Interviewer: How does a binder grip helices covered in charged side chains, with little exposed hydrophobic surface? That is the problem at this site on a bacterial DinB-like domain protein.

The target is: MLSDFLDEYRRYRLLGEKAIAQLPDDALNRIPAADANSVAMLMRHVGGNLASRFTNFLAEDGEKPWRERDTEFETRDYTRAEVDEWWARGWSVLEREVGALADADLARTVHIRGQPLTVHQALCRSLAHVAMHVGQIVLLAREATGDRWQTLSIPKGKSAEYNRSPTLEKRPH

The starting minibinder, 70 residues long, is: MIIREDLTEEELIELGKELIEEYGDSGFVVLYEDEEDDKRAYATYFVYDDILYVYVYYDGYVPSAEIDLN

Co-folded model of the target and the binder:
């Protein structure tokens, strides 16, 4: 069912959002090891990948001519503002395009770099890709935040007063 | 509403309700754009498990709220 896909995509988006919100600005571009990616690179890559796969999902190939895939993994200093936008736009494309599908569409054929797959297979493939990179983002953000790390869920045993208020969160500057 | 880096929870809740009413349960919406000053504000939002998550991007700040829809 498409609703199960959307729920899982949103769960990983939320994990990523909560991790990114805790990431210090001076850690944004840190390369953790040789040939590894910074959080900034991962944010651009996830956003760019989602935008490429899902823009005009049923009508266009999942690898867009405008996508600069090779540059997504080049070392450079990103601003927080630019990678935030890549990230947010990629997710909004997924929400719009997948949210407009019906369960009957799961059997339809799409293409990525000319190779055919079902909508169902494309959703599975992209979900796994997102989950892997969100896991990398979470690990890097936790390492950079250290002992100030906040769990990505409400800790059990908290009083009811903590559970009654909306939270306002600002990213570290 | 006037977009600022220090939006209150009440302002974010009101914005989130307006976004759902106008654009549905998720979206990416440009709230303000001034090309001469290269300034821009946008909101992205989605609903998960009956909670609305709203993020406003403005001037390097990301005020956000989690709004229980129940």
């Amino acid at each position: 069912m498409l609703s199960d896909f959307l729920d899982e995509y949103r769960r990983y988006r939320l994990l990523g959002e909560k991790a990114i919100a805790q990431l210090p600005d001076d850690a944004l571009n840190r390369i953790p090891a040789a040939d590894a990616n910074s959080v900034a690179m991962l944010m651009r890559h996830v956003g760019g990948n989602l935008a490429s796969r899902f823009t005009n999902f049923l009508a266009e190939d999942g690898e867009k001519p405008w996508r600069e895939r090779d540059t997504e993994f080049e070392t450079r200093d990103y601003t927080r503002a630019e990678v935030d936008e890549w990230w947010a736009r990629g997710w909004s494309v997924l929400e719009r395009e997948v949210g407009a599908l019906a369960d009957a569409d799961l059997a339809r054929t799409v293409h990525i770099r000319g190779q055919p797959l079902t909508v169902h297979q494309a959703l599975c493939r992209s979900l796994a890709h997102v989950a892997m990179h969100v896991g990398q983002i979470v690990l890097l953000a936790r390492e950079a935040t250290g002992d100030r790390w906040q769990t990505l869920s409400i800790p059990k045993g908290k009083s009811a007063e903590y559970n009654r208020s909306p939270t306002l969160e600002k990213r570290p500057h | 509403m006037i977009i600022r880096e220090d939006l209150t929870e009440e302002e974010l809740i009101e914005l989130g309700k307006e976004l759902i009413e106008e654009y549905g349960d998720s979206g990416f919406v440009v709230l303000y754009e001034d090309e001469e000053d290269d300034k821009r504000a946008y909101a992205t939002y989605f609903v998960y498990d009956d909670i609305l998550y709203v993020y406003v991007y403005y001037d390097g700040y990301v005020p956000s709220a989690e709004i229980d829809l129940n």

Designer: It can pair with the charges or pack against the carbon stems beneath them. Here it lays a beta sheet across the helices. Every structure and binding effect we discuss is computed, not measured.

Interviewer: What happens with binder edits Tyr57 to Asn, Val62 to Leu and Ser64 to Phe?

Designer: A large predicted loss. Originally, Tyr57 rests on target Asp84, loop residue Val62 meets target Arg171, and Ser64 grazes target Glu169. The mutant has no reliable pose, and no single edit can be blamed.

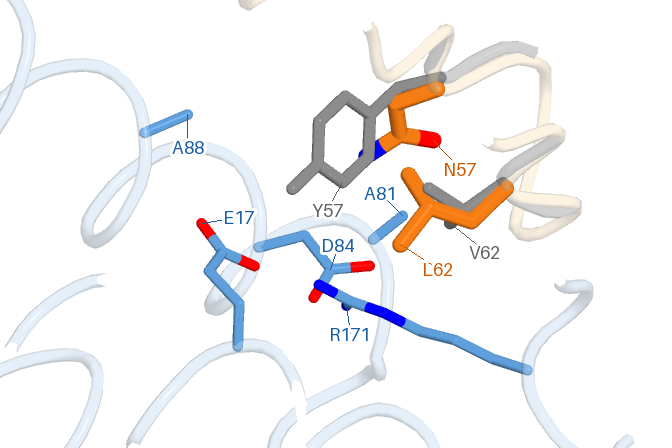
Tyr57 to Asn and Val62 to Leu near target Asp84 and Arg171, with old side chains gray, new ones orange and target residues blue. Throughout, dashed lines are the polar contacts of just the one model drawn; the description keeps to bonds found in a majority of the models.

Interviewer: And Asp25 to Glu, Asp49 to Glu and Asp59 to Asn?

Designer: Together they are predicted to be neutral. None of these loop positions starts with a steady target contact, and only the longer Glu49 finds one, at target Lys156. The starting sequence remains the working design.

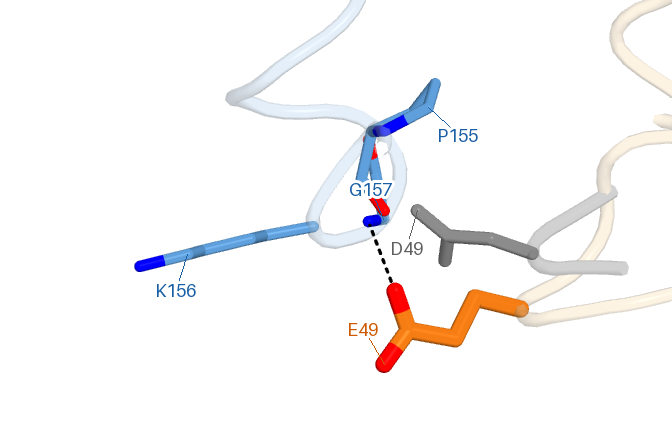
Asp49 to Glu beside target Pro155, Lys156 and Gly157.

Interviewer: What about Ser26 to Ala?

Designer: It is a far poorer predicted binder. Ser26, on the first strand, sits against target Glu95, and with Ala the placement becomes uncertain. The hydroxyl may be needed beside that carboxylate.

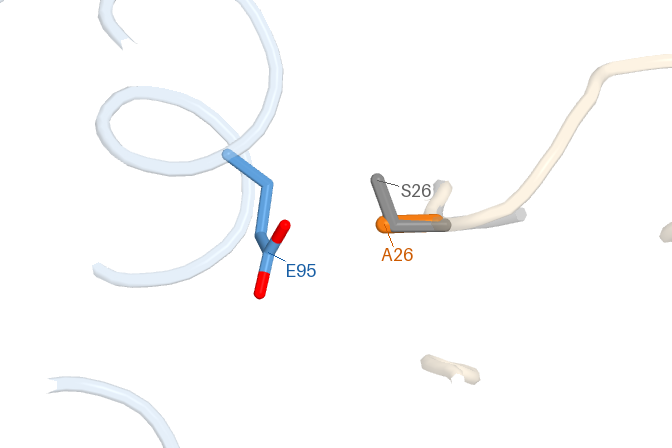
Ser26 to Ala beside target Glu95, overlaid on the earlier pose.

Interviewer: Phe46 to Glu, Ser64 to Met and Glu66 to Asn?

Designer: That mutant is predicted to bind much worse, and it adopts no dependable pose. It gives up the ring lying on target Arg10, Arg13 and Leu14, and the acid that pairs with target Lys18. Either could matter, as could Met64.

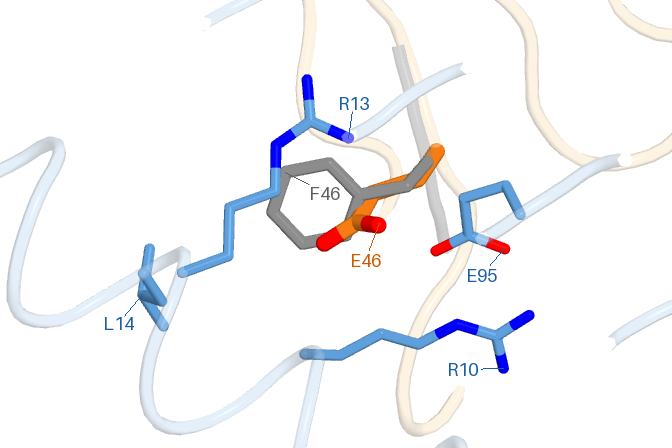
Phe46 to Glu near target Arg10, Arg13 and Leu14, overlaid on the earlier pose.

Interviewer: Suppose we take only Val62 to Leu and Ser64 to Phe.

Designer: Again a large predicted loss, with no settled pose, so this pair is damaging even with Tyr57 intact. The extra bulk may crowd the target's tail around Glu169 and Arg171.

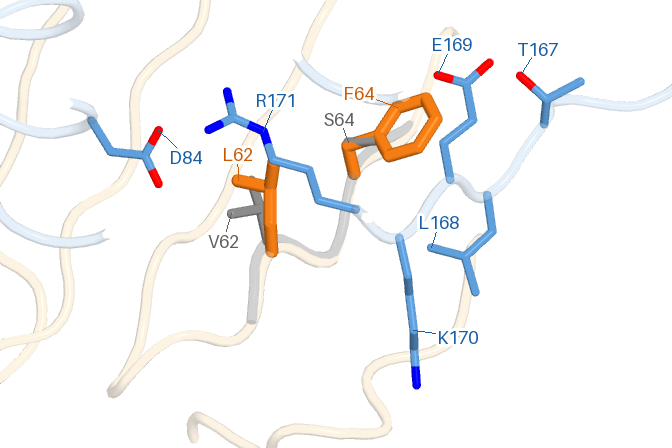
Val62 to Leu and Ser64 to Phe near target Glu169 and Arg171, overlaid on the earlier pose.

Interviewer: How does Ala65 to Phe fare?

Designer: It is predicted to be strongly deleterious, and the complex becomes uncertain. Ala65, on the fourth strand, has no steady target contact, so contacts offer no explanation. A ring might disturb the binder's own packing.

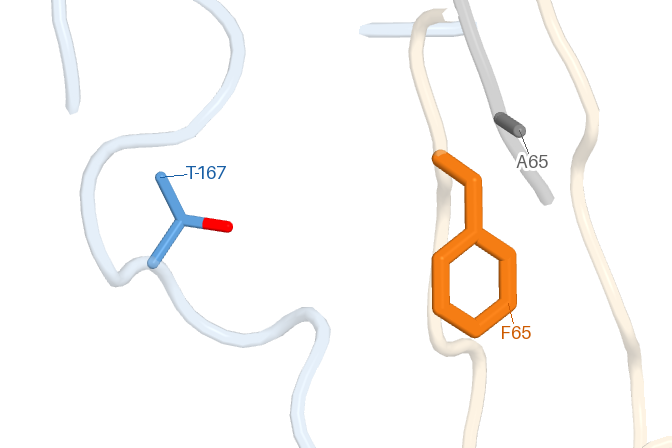
Ala65 to Phe near target Thr167.

Interviewer: What of Tyr42 to Phe, Asp49 to Glu and Tyr55 to Arg?

Designer: A predicted gain, and all three enter the working design. Tyr42 hydrogen-bonds to the backbone of target Glu85, whereas Phe packs across target Asp84, Glu85 and Ala88. Glu49 makes a backbone-to-backbone hydrogen bond with target Gly157. Arg55 keeps the tyrosine's contact with target Glu17 and adds a salt bridge to target Glu169. A cation plausibly suits those acids, though the credit cannot be divided.

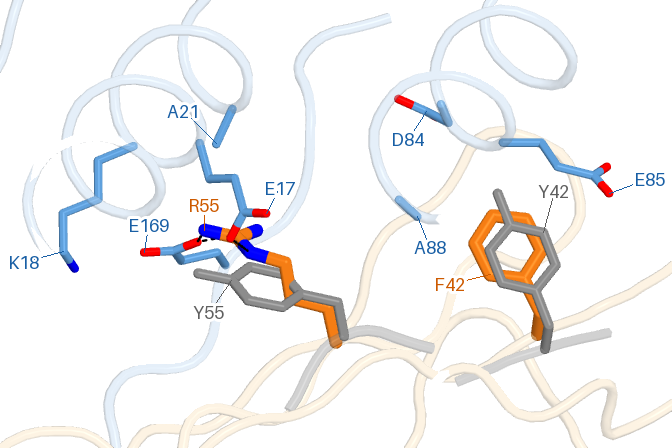
Tyr42 to Phe and Tyr55 to Arg among target Glu17, Asp84, Glu85, Ala88 and Glu169.

Interviewer: From there, Phe46 to Tyr, Glu49 to Asn and Arg55 back to Tyr?

Designer: This is expected to be a much weaker binder. It docks differently: residue 46 leaves target Arg10, Arg13 and Leu14 for Glu95, while Tyr55 moves onto target Arg13 and Leu14. The bond to target Gly157 and the bridge to Glu169 both vanish.

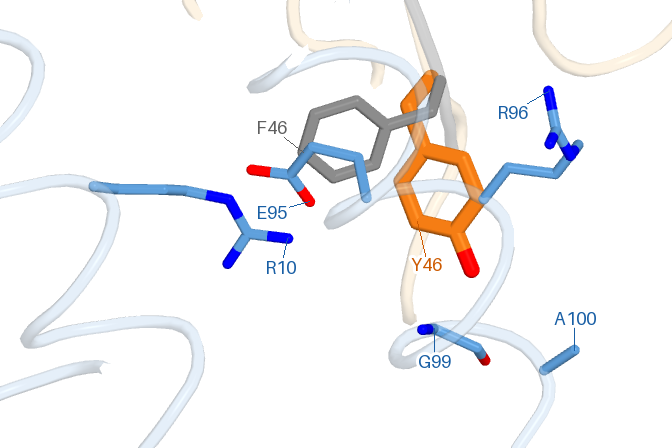
Phe46 to Tyr with target Arg10 and Glu95, the old binder overlaid on the new pose.

Interviewer: And Arg40 to Lys with Thr44 to Ser?

Designer: That is a better predicted binder, so both edits carry forward. On the second strand, Lys40 keeps the salt bridge to target Glu85 and still sits near the like charge of target Arg89. Ser44 keeps the hydrogen bond to target Arg13 but no longer packs on Ala88. Binder Tyr61 also reaches target Lys170. These modest changes leave the cause unclear.

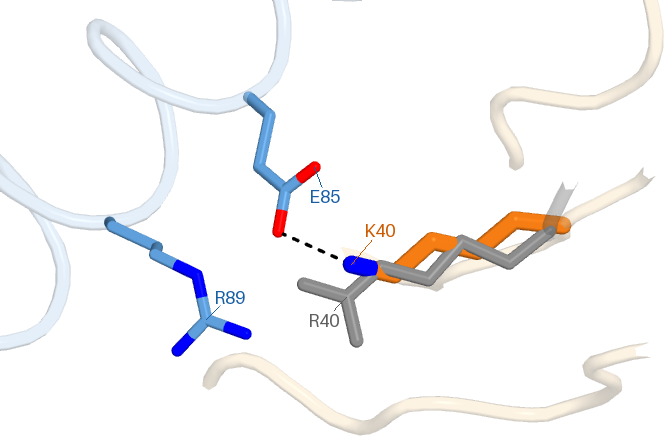
Arg40 to Lys beside target Glu85 and Arg89.

Interviewer: What do Phe28 to Trp, Val47 to Phe and Tyr53 to Asn do?

Designer: They bring a large predicted loss. Beforehand, Phe28 covers target Glu85, Ala88 and Arg89, Val47 brushes target Arg10, and Tyr53 lies on target Leu14 and Pro155. No trustworthy pose remains, so crowding and lost packing are both possible causes.

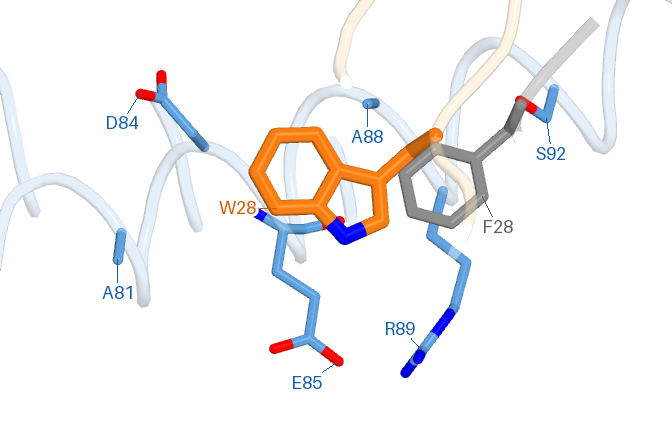
Phe28 to Trp near target Glu85, Ala88 and Arg89.

Interviewer: Phe46 to Met with Tyr48 to Phe?

Designer: The pair is predicted to bind worse. Met46 touches the same target residues as the ring, and Phe48 keeps target Asp7, Arg10, Arg11 and Leu14 but loses Ile154. New polar contacts elsewhere do not compensate. Perhaps a flat ring fits the arginines better, or the tyrosine hydroxyl matters.

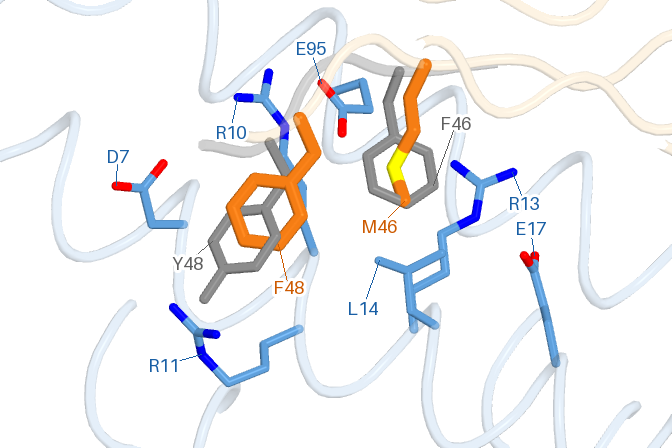
Phe46 to Met and Tyr48 to Phe against target Asp7, Arg10, Arg11, Arg13 and Leu14.

Interviewer: How about Phe28 to Tyr?

Designer: It is predicted to be neutral, and Phe stays. Tyr still packs on target Ala88 and Arg89, and adds hydrogen bonds to target Glu85 and Arg89. Such bonds may merely replace those made with water.

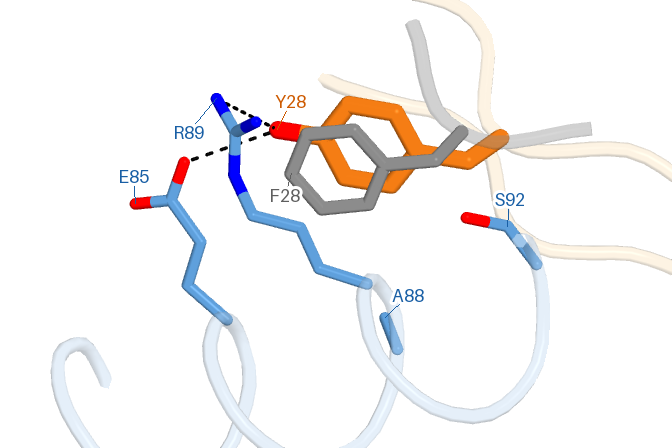
Phe28 to Tyr beside target Glu85, Ala88, Arg89 and Ser92.

Interviewer: Phe42 to Thr, Val47 to Leu and Val62 to Tyr?

Designer: A far poorer predicted binder. Thr42 only skims target Asp84, where Phe covered Asp84 and Glu85, and Leu47 remains marginal. Tyr62 presses on target Arg80 and Asp84 in a shifted pose, and Arg55 leaves target Glu17. Both the lost ring and the bulkier loop are suspects.

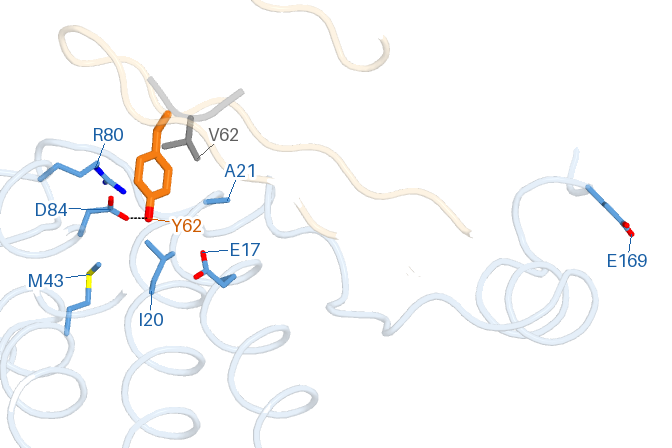
Val62 to Tyr near target Arg80 and Asp84.

Interviewer: What happens with Tyr45 to Leu?

Designer: It is predicted to be strongly deleterious. Tyr45 hardly meets target Arg13 and Leu makes no steady contact, yet Arg55 loses target Glu17 and Glu169. The effect looks indirect, perhaps through weaker support for the sheet.

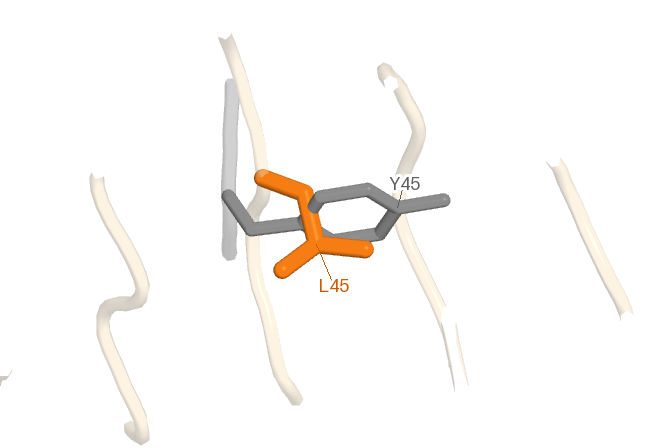
Tyr45 to Leu, with no target residue close enough to draw.

Interviewer: And Tyr53 to Trp?

Designer: That is expected to be a weaker binder. On the third strand, Trp keeps target Leu14 but trades Pro155 for Lys18, and the pose shifts. The larger ring may fit this spot less well.

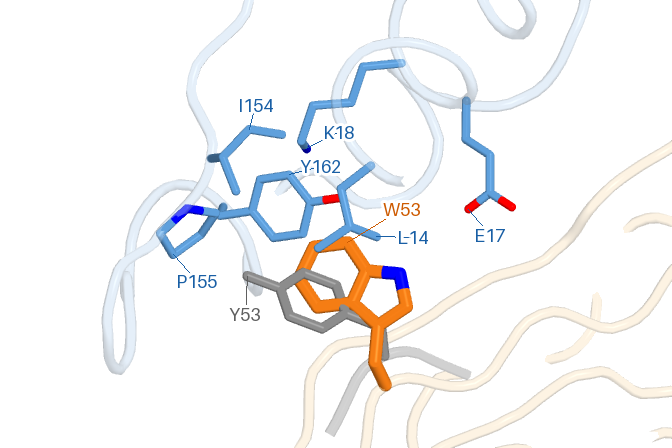
Tyr53 to Trp near target Leu14, Lys18 and Pro155.

Interviewer: What about Tyr57 to Asn alone?

Designer: It is predicted to be beneficial and joins the working design. Where Tyr simply packs on target Asp84, Asn hydrogen-bonds to it. The pose shifts, contacts with the target's tail drop away, and Arg55 swaps its bridge from target Glu169 to Asp84. A small amide may let both binder residues reach that acid. This edit also appears in the first mutant, whose other edits are damaging without it.

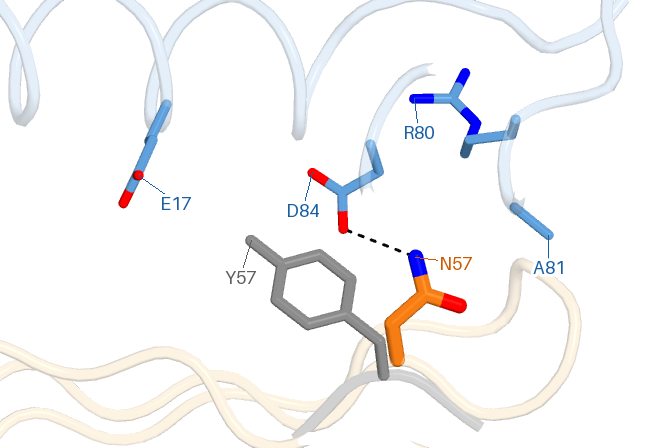
Tyr57 to Asn near target Glu17, Arg80 and Asp84.

Interviewer: And Phe46 to His?

Designer: A large predicted loss, so Phe stays. His keeps target Arg13 and Leu14 but loses Arg10, and binder Tyr48 loses target Arg11. A smaller, more polar ring probably covers this patch less well.

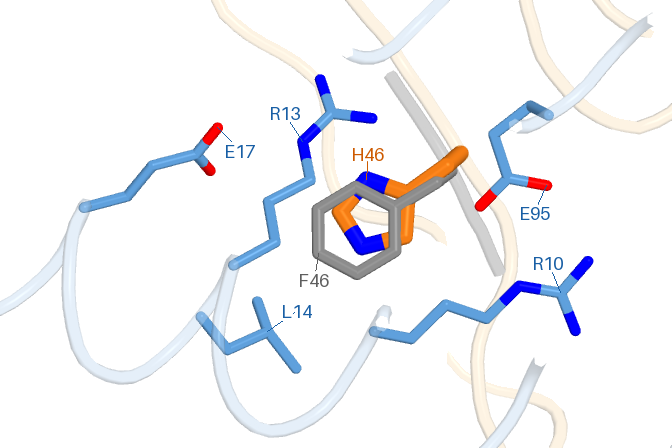
Phe46 to His beside target Arg10, Arg13 and Leu14.

Interviewer: Which design comes out best overall?

Designer: The one carrying Lys40, Phe42, Ser44, Glu49, Arg55 and Asn57. It is predicted to bind far better than the start, with a confidently modelled interface.

Its sequence is: MIIREDLTEEELIELGKELIEEYGDSGFVVLYEDEEDDKKAFASYFVYEDILYVRVNYDGYVPSAEIDLN

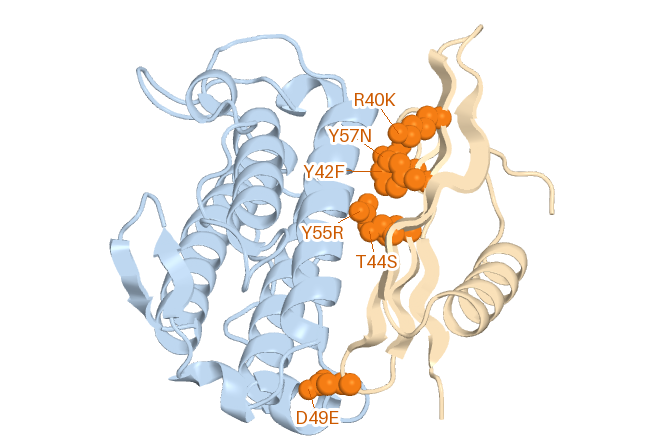
The final complex, with the target pale blue, the binder pale orange and the changed side chains as orange spheres.

Interviewer: So what does this target want from a binder?

Designer: The predictions favor aromatic rings over its leucine, alanine and carbon stems. Binder Phe46, Tyr48 and Tyr53 cover the patch around target Leu14, while Phe42 and either Phe or Tyr at 28 cover the one around target Ala88.

Around them, the predictions favor matched polar partners: binder Ser26 by target Glu95, Ser44 by Arg13, and Asn57 by Asp84. The favored design also pairs binder Lys40 with target Glu85, Arg55 with Glu17 and Asp84, and Glu66 with Lys18, though their individual worth is untested.

In the binder, the predictions argue against replacing Phe46, removing the Ser26 hydroxyl, enlarging Tyr53, or adding bulk at 62 and 64 together. They also favor leaving Tyr45 and Ala65 alone, however little those residues touch the target.